How does a binder grip a surface where a short, partly hydrophobic loop lies among charged and polar side chains? It has to cover the greasy patch while making up for the water it strips from the polar groups nearby. Here the binder is a nanobody, and the target is a ribbon-helix-helix CopG domain-containing protein from Bacillaceae.

Target sequence: MRLTISINREINKLIGKIAEQMGTSKRNVIAFALAEILQKGYSFEQLEALREKINLDSQTTIFLTEEMARKIEQIDRFGLSKRTFFGCLISDYFQKNSEKFLLDSSEDLAEAKNNDLSRDYINTNMDEELKKKITDFCKSNSIAMSFLFSYYLLAKNVQIRPFQIKKREYLHLNMNALARKMLDKKSSDINVTRQFYLHLVALQICEDFNL

Starting nanobody: EVQLVESGGGVVQPGGSLRLSCAASGFTFSKADMYWYRQAAGIERELIASIYSNGKTYYVDSVKGRFTISRDNSENTMYLQMNSLRAEDTGLYYCAKLVRRRGYNDGYGGSQKLVWGQGTLVTVSS

The predicted pose of the binder on its target:
Amino acid sequence: MRLTISINREINKLIGKIAEQMGTSKRNVIAFALAEILQKGYSFEQLEALREKINLDSQTTIFLTEEMARKIEQIDRFGLSKRTFFGCLISDYFQKNSEKFLLDSSEDLAEAKNNDLSRDYINTNMDEELKKKITDFCKSNSIAMSFLFSYYLLAKNVQIRPFQIKKREYLHLNMNALARKMLDKKSSDINVTRQFYLHLVALQICEDFNL
Amino acid sequence: EVQLVESGGGVVQPGGSLRLSCAASGFTFSKADMYWYRQAAGIERELIASIYSNGKTYYVDSVKGRFTISRDNSENTMYLQMNSLRAEDTGLYYCAKLVRRRGYNDGYGGSQKLVWGQGTLVTVSS
Repeated sequence: MRLTISINREINKLIGKIAEQMGTSKRNVIAFALAEILQKGYSFEQLEALREKINLDSQTTIFLTEEMARKIEQIDRFGLSKRTFFGCLISDYFQKNSEKFLLDSSEDLAEAKNNDLSRDYINTNMDEELKKKITDFCKSNSIAMSFLFSYYLLAKNVQIRPFQIKKREYLHLNMNALARKMLDKKSSDINVTRQFYLHLVALQICEDFNL
Repeated sequence: EVQLVESGGGVVQPGGSLRLSCAASGFTFSKADMYWYRQAAGIERELIASIYSNGKTYYVDSVKGRFTISRDNSENTMYLQMNSLRAEDTGLYYCAKLVRRRGYNDGYGGSQKLVWGQGTLVTVSS
């Protein structure tokens, strides 16, 4: 499903910057925001306040899975078009949460002095059950799995805990060289393998989204 | 300055028990997440147990049911009770504390690094 939204011009530019730094598309960055937005309820008063506060002077387009499209159709928009409803909510989300995505202010990212945004990847194994949870979540929410892992490598910390793989399943993740370097650094900093660190990322995703 | 001092290591027969202690200073212990690692000869350090500030614990399967991690916030001390010890439990045991330097967003993009104690040796002799 294709969805065009009206969005604030400065926020549209910010989303583009985030996408570039994370080696992904604006579409994937917006889809992640939608997944968090749809976990909340909204009153008419909240939406009316946003509509008056936010200037929707630009537009962008996203593609959704059938599962996400069905979720969106079930939401009470209080008479607003999809274009305006999601435009307000996405603009507000990034205005309030822009610091989550501003990688340049992280001291950990300062050690990667050269922001090498060239294409890279990792091949690894993941616990089958954990991988299935993440795959199903990403499909249901139109989230690119590779983006989700890159976001957690670049912008999040994970809870350190022991974990043991019961049944190994292959996992290929596309990422930029910056995210790959961060995986190397963060795993080394806590004395675990890259494979183990990616399991901590997966566990943190499950915790953050109640999976 | 963060300081971690392990104690309680020693020589024990298979099936025996030991209690390790990690005395901590230089930080607010009650708010810290704490970890036990072990290192057998020729092997990388292995994370075996964690205890969070809220008291929640996790164990690697090879020690689950035999080892118990605990904390006493009034004494700034973490413990590892090791029961039913096996030869493969022989190694150097380290306590570790997570040091976070948060990025601009709390909990996002910040630095995570472990600070280690000196280690205490556990030998399970046959």

All structures and outcomes here are model predictions, not experimental results. Numbering is sequential along each chain, and replacements are always in the nanobody.

Y58 in CDR2 rests on target R161 and P162. In CDR3, G110's backbone hydrogen-bonds to target N157, and K113 grazes target D189. Does Y58F+G110R+K113R improve predicted binding over the start?

No, it declines sharply, and no reliable pose emerges. Arginine may not fit where glycine sat, though any of the three could be responsible.

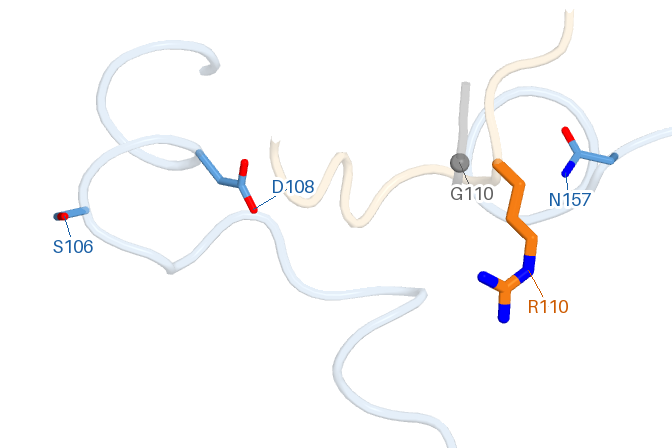
G110R near target S106, D108 and N157, with the old side chain gray, the new orange and target residues blue. Throughout, dashed lines are the polar contacts of just the one model drawn; the discussion ignores those that don't recur across predictions.

Y35 in CDR1 lies against target I160. In CDR3, R101 forms a salt bridge with target E107, G107 bonds backbone to backbone with target N157, and Y108 meets target K100. How should Y35E+R101H+G107E+Y108A rank against the start?

Far below it in predicted binding, with no dependable placement. Losing two aromatic contacts and a charge pair together is plausibly too costly.

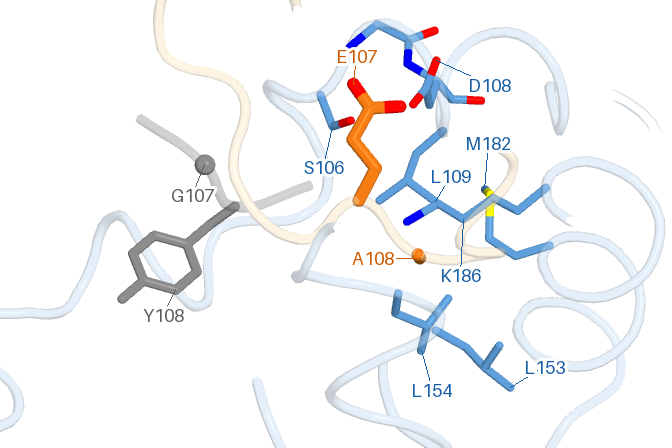
Y108A and G107E overlaid on the earlier pose, with target E107, D108 and L154.

Y58 covers target R161 and P162, while G103 in CDR3 has no steady partner. Is Y58L+G103N a help, a hindrance or neither?

A predicted help, and it becomes the best design so far. L58 sits on target P162, suggesting that an aliphatic side chain suffices there. The backbone of binder S62 gains a hydrogen bond to target Q164, while binder D61 and L98 lose contacts. Neither replacement can be credited alone.

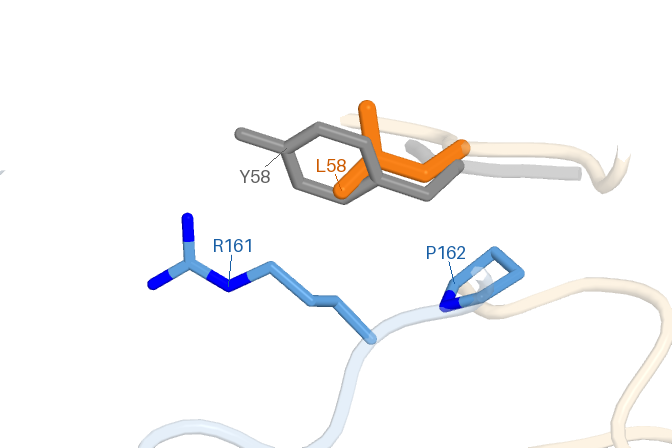
Y58L beside target R161 and P162.

S50 and Y59 in CDR2 graze target P162, G107 brushes target K100 and A155, and Y108 now hydrogen-bonds to target E99. Does S50E+Y59H+G107F+Y108F improve on the best design so far?

No, predicted binding falls steeply, and the pose is uncertain. Possible causes include a charge beside proline, bulk replacing glycine and the lost tyrosine hydroxyl.

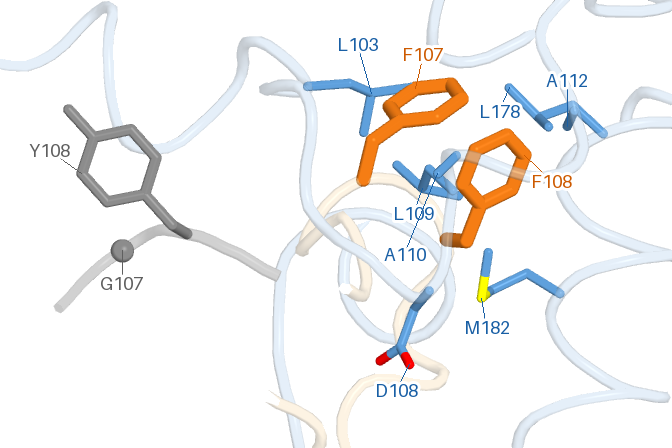
Y108F and G107F overlaid on the earlier pose, with target L103, L109 and M182.

Y52 in CDR2 lies against target Q159 and hydrogen-bonds to target I160's backbone. In CDR3, R102 has no steady contact, Y104 meets target N157, and S111 hydrogen-bonds to target D108. Where does Y52T+R102L+Y104D+S111N rank?

Far below the best design so far, with no convincing pose predicted. Threonine probably cannot match tyrosine's reach, though the other replacements may also hurt.

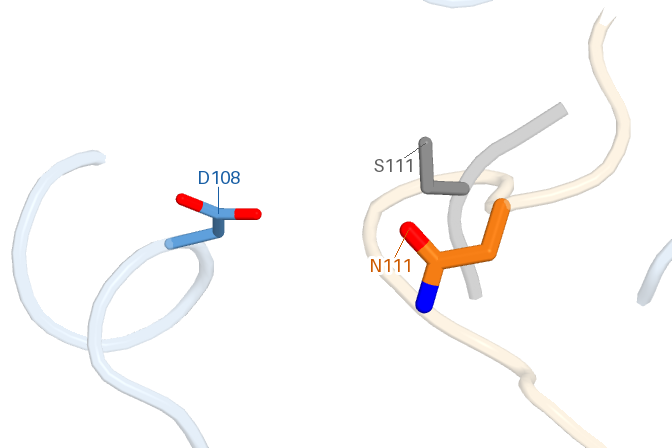
S111N beside target D108.

Neither K56 in CDR2 nor N105 in CDR3 steadily touches the target. What is the verdict on K56R+N105Y?

A hindrance to predicted binding. The pose shifts, R56 sits near target R161, and Y105 grazes target L109, L178 and M182. CDR3 gains contacts with target F101 and N157 but loses others with E107 and D108. Those losses, or repulsion between the arginines in this pose, may explain the drop.

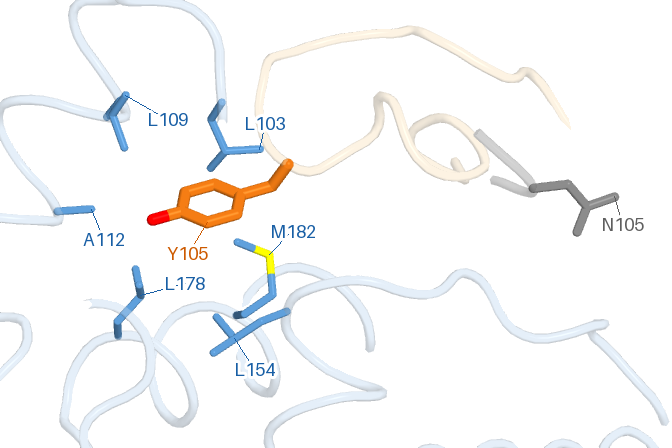
N105Y with target L109, L178 and M182, the old binder overlaid on the new pose.

S50 skims target P162, R102 has no steady partner, Y104 rests on target N157, and K113 brushes target D189. Does S50W+R102Y+Y104E+K113N improve binding?

No, predicted binding declines greatly, leaving no trustworthy pose. Tryptophan may crowd the proline, and a less positive CDR3 may suit the target's acidic residues poorly.

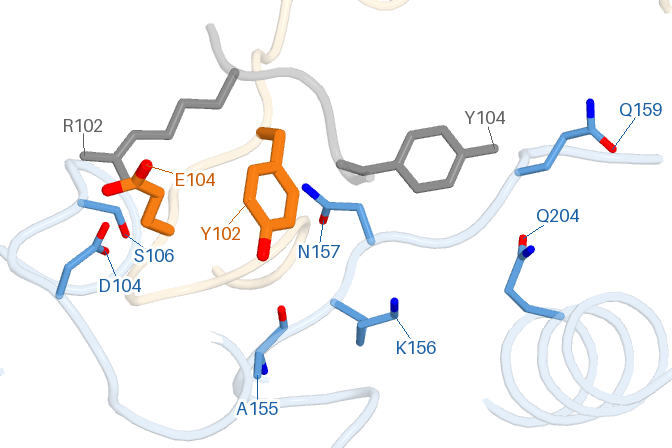
Y104E and R102Y overlaid on the earlier pose, with target K156, N157 and Q159.

D33 in CDR1 and N105 lack steady contacts, while Y104 meets target N157 and Y108 bonds to target E99. How should D33E+Y104G+N105Y+Y108R rank?

Above the best design so far in predicted binding, so all four are carried forward. E33 and G104 have no steady partners, Y105 brushes target E99 and K100, and R108 grazes target K100, A155 and N157. These light contacts do not explain the gain.

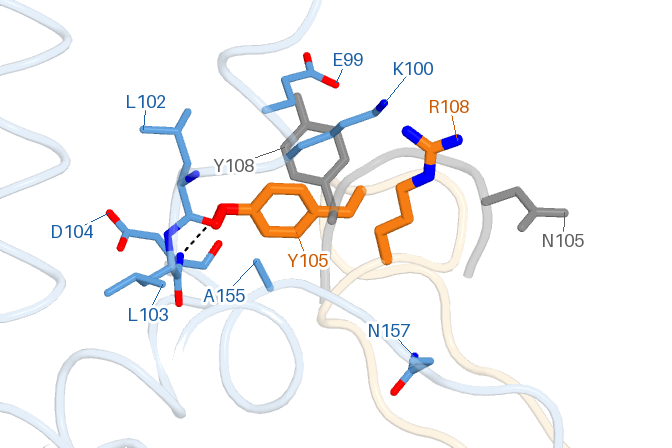
Y108R and N105Y with target E99, K100, A155 and N157.

R108 lightly touches target K100, A155 and N157, G110's backbone bonds to target N157, and L114 in CDR3 rests on target I190. Is R108M+G110K+L114Y a help, a hindrance or neither?

A large predicted hindrance. M108 makes only glancing contacts and Y114 still meets target I190, but K110 loses the backbone bond and brushes target K156 and K186. A long positive side chain among lysines is a likely culprit, consistent with the G110R variant.

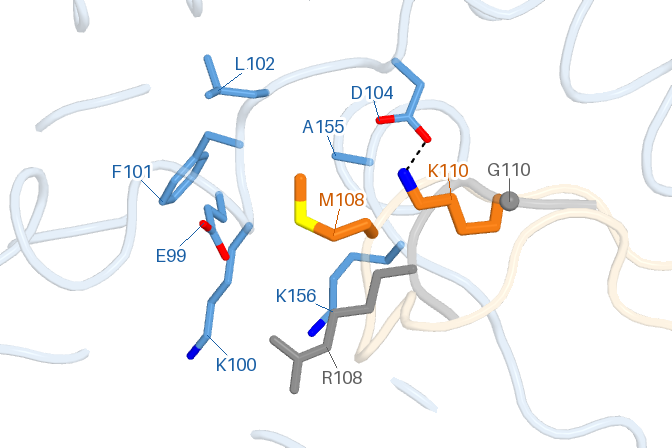
R108M and G110K with target K100, A155 and K156.

Y105 and R108 both skim the area around target K100. Does restoring the original residues with Y105N+R108Y improve binding?

No, predicted binding is on a par, so Y105 and R108 stay. N105 has no steady contact, and Y108 lies against target K100. This suggests that the earlier gain owes more to D33E, Y104G or both.

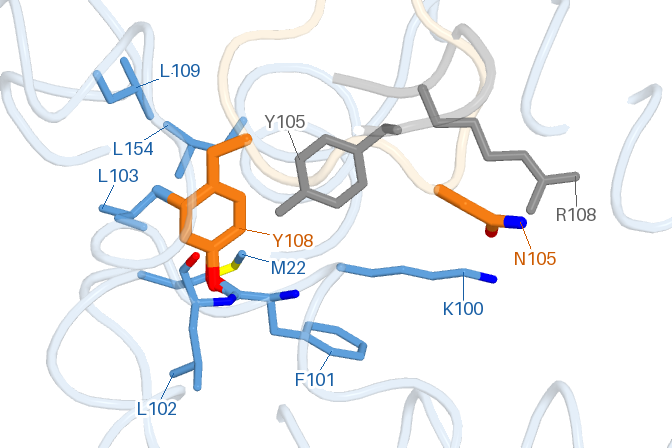
R108Y and Y105N with target K100, F101 and L102, the old binder overlaid on the new pose.

Y52 holds target Q159 and I160, R108 makes glancing contacts around target K100, and G109 in CDR3 bonds backbone to backbone with target A155. Where does Y52G+R108S+G109L rank?

Far below the best design so far in predicted binding, without a reliable pose. Removing Y52's ring and hydroxyl is a plausible cause, though it is not isolated.

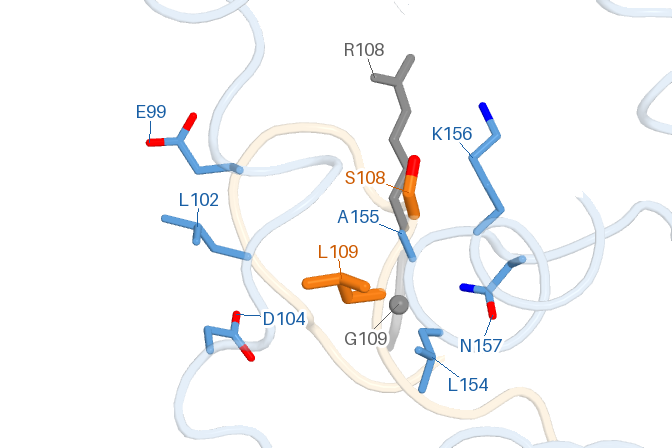
G109L and R108S with target L154, A155 and N157.

L58 rests on target R161 and P162, Y105 grazes target E99 and K100, G109 bonds to target A155, and K113 lies against target D189. What is the verdict on L58I+Y105M+G109Y+K113Y?

Neither help nor hindrance in the prediction, and it is not kept. I58 and Y113 retain their partners, and M105 skims target E99. Y109 trades the backbone bond for contact with target L103 and L154, which may compensate.

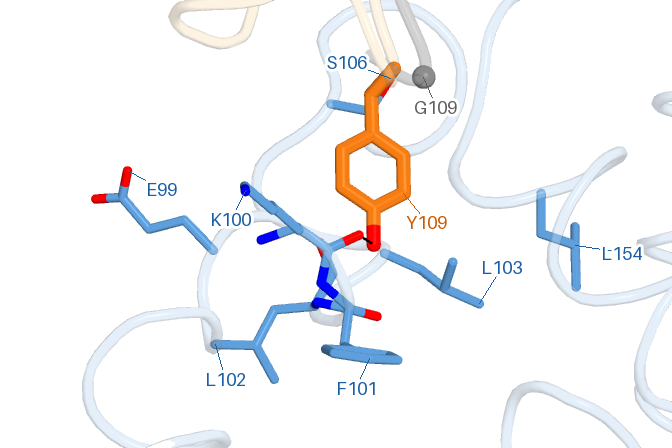
G109Y with target L103 and L154.

Y52 lies along target Q159 and bonds to target I160's backbone, while K113 meets target D189. Does Y52A+K113T improve binding?

No, predicted binding declines. T113 still meets target D189, but A52 has no steady contact, and gains by binder V60 and S62 do not make up for it. Since position 113 has just tolerated a change, the missing tyrosine is the likelier cause.

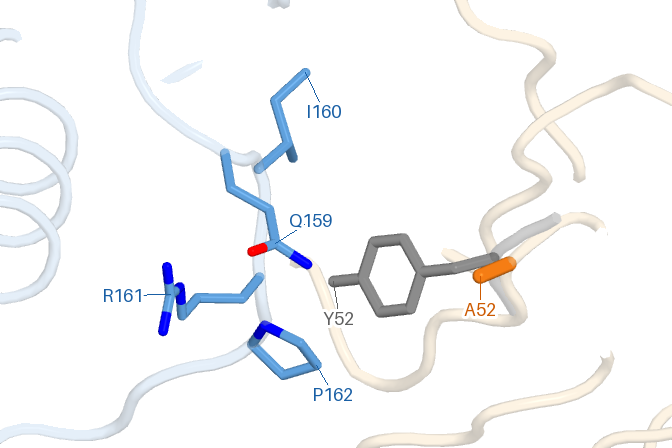
Y52A beside target Q159, I160, R161 and P162.

Y59 grazes target P162, R108 brushes target K100, A155 and N157, S111 now skims target N157 and K185, and L114 covers target I190. How should Y59I+R108D+S111Y+L114W rank?

Far below the best design so far, with no dependable placement predicted. Large rings at 111 and 114 may crowd the interface, and reversing the charge at 108 could contribute.

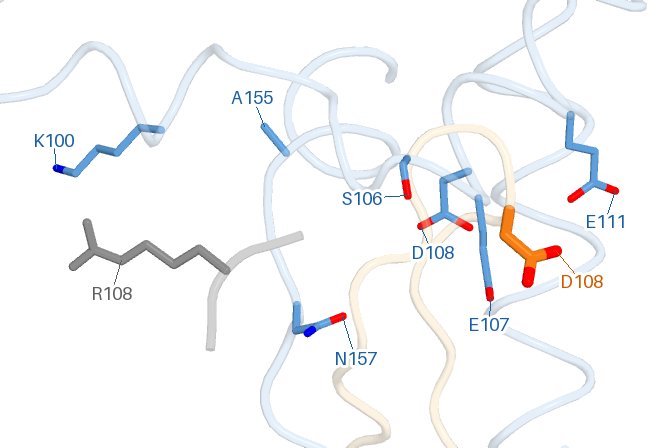
R108D overlaid on the earlier pose, with target K100, E107 and D108.

Y59 skims target P162, Y105 brushes target E99 and K100, and K113 rests on target D189. Is Y59W+Y105P+K113N a help, a hindrance or neither?

Neither, really, by prediction, so the best design so far stands. W59 and N113 keep their partners, P105 has none, and the framework adds contacts with target P162 and Q164. These three positions seem tolerant.

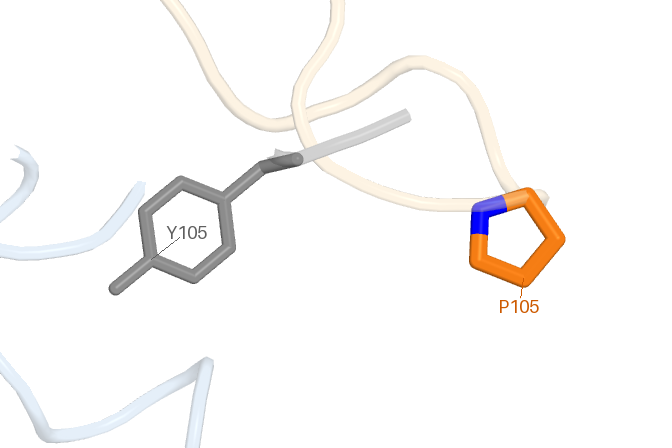
Y105P, with the old binder overlaid on the new pose and no target residue close enough to draw.

K56 has no steady partner, Q112 in CDR3 lies against target N157 and bonds to target V158's backbone, and L114 rests on target I190. Does K56R+Q112N+L114V improve binding?

Yes, predicted binding improves, and all three are kept. N112 retains the bond to target V158, adds one to N157 and meets I160. V114 still covers target I190 and gains a backbone bond with target D189. R56 has no steady contact, while the framework gains contacts with target Q164, N191 and T193. The shorter side chains may let the surfaces settle closer, though no replacement is isolated.

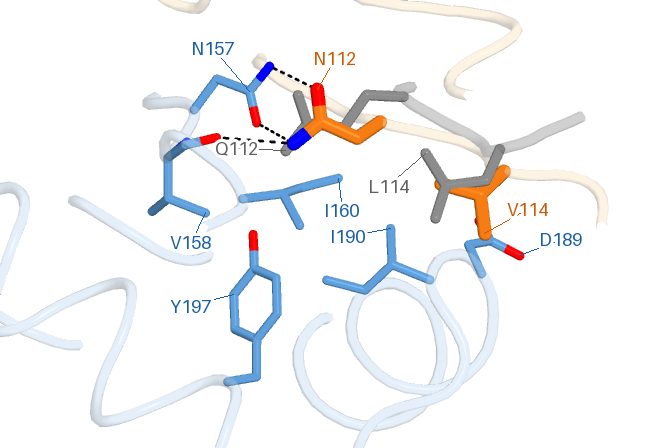
Q112N and L114V with target N157, V158, I160, D189 and I190.

Y52 still holds target Q159 and I160, and R101 skims the target loop from N157 to I160. Where does Y52T+R101D rank?

Far below the best design so far in predicted binding, with no credible pose. Losing the tyrosine probably hurts again, and aspartate may be repelled by target E107 and D108.

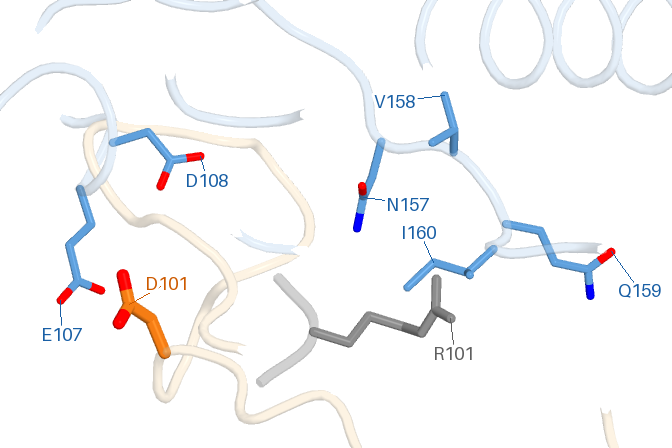
R101D overlaid on the earlier pose, with target E107, D108 and N157 to I160.

Which design is best overall? It carries D33E+K56R+Y58L+G103N+Y104G+N105Y+Y108R+Q112N+L114V and is predicted to bind far better than the start, with moderate confidence in its interface.

Final nanobody: EVQLVESGGGVVQPGGSLRLSCAASGFTFSKAEMYWYRQAAGIERELIASIYSNGRTLYVDSVKGRFTISRDNSENTMYLQMNSLRAEDTGLYYCAKLVRRRNGYDGRGGSNKVVWGQGTLVTVSS

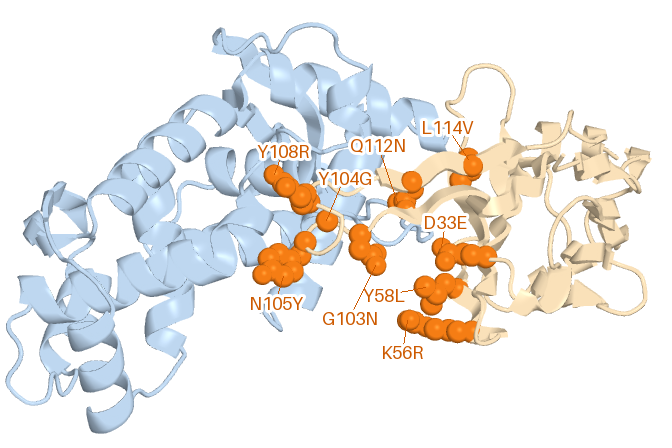
The final complex, with the target pale blue, the binder pale orange and side chains that differ from the start as orange spheres.

What does this target want from a binder? The predictions favor hydrophobic cover for target I160 and P162, supplied by binder Y35, L47, L58 and V60. They also favor tyrosine at 52, with its ring against target Q159 and a hydrogen bond to the loop's backbone; every variant lacking it fares worse.

In CDR3, they favor compact residues: glycine at 110, hydrogen-bonding serine and asparagine at 111 and 112, and valine at 114 against target I190. In the final model, binder R100 and R102 form salt bridges with the acidic patch at target E107 and D108, while binder Y37, R45 and W116 meet target N191. Binder positions 105 and 113 accept varied side chains.

The predictions argue against long positive residues at binder position 110, large rings at 114, acids at 101 or 104, and larger residues at 50, 107 or 111. These warnings remain inferences, since each comes from variants with several replacements.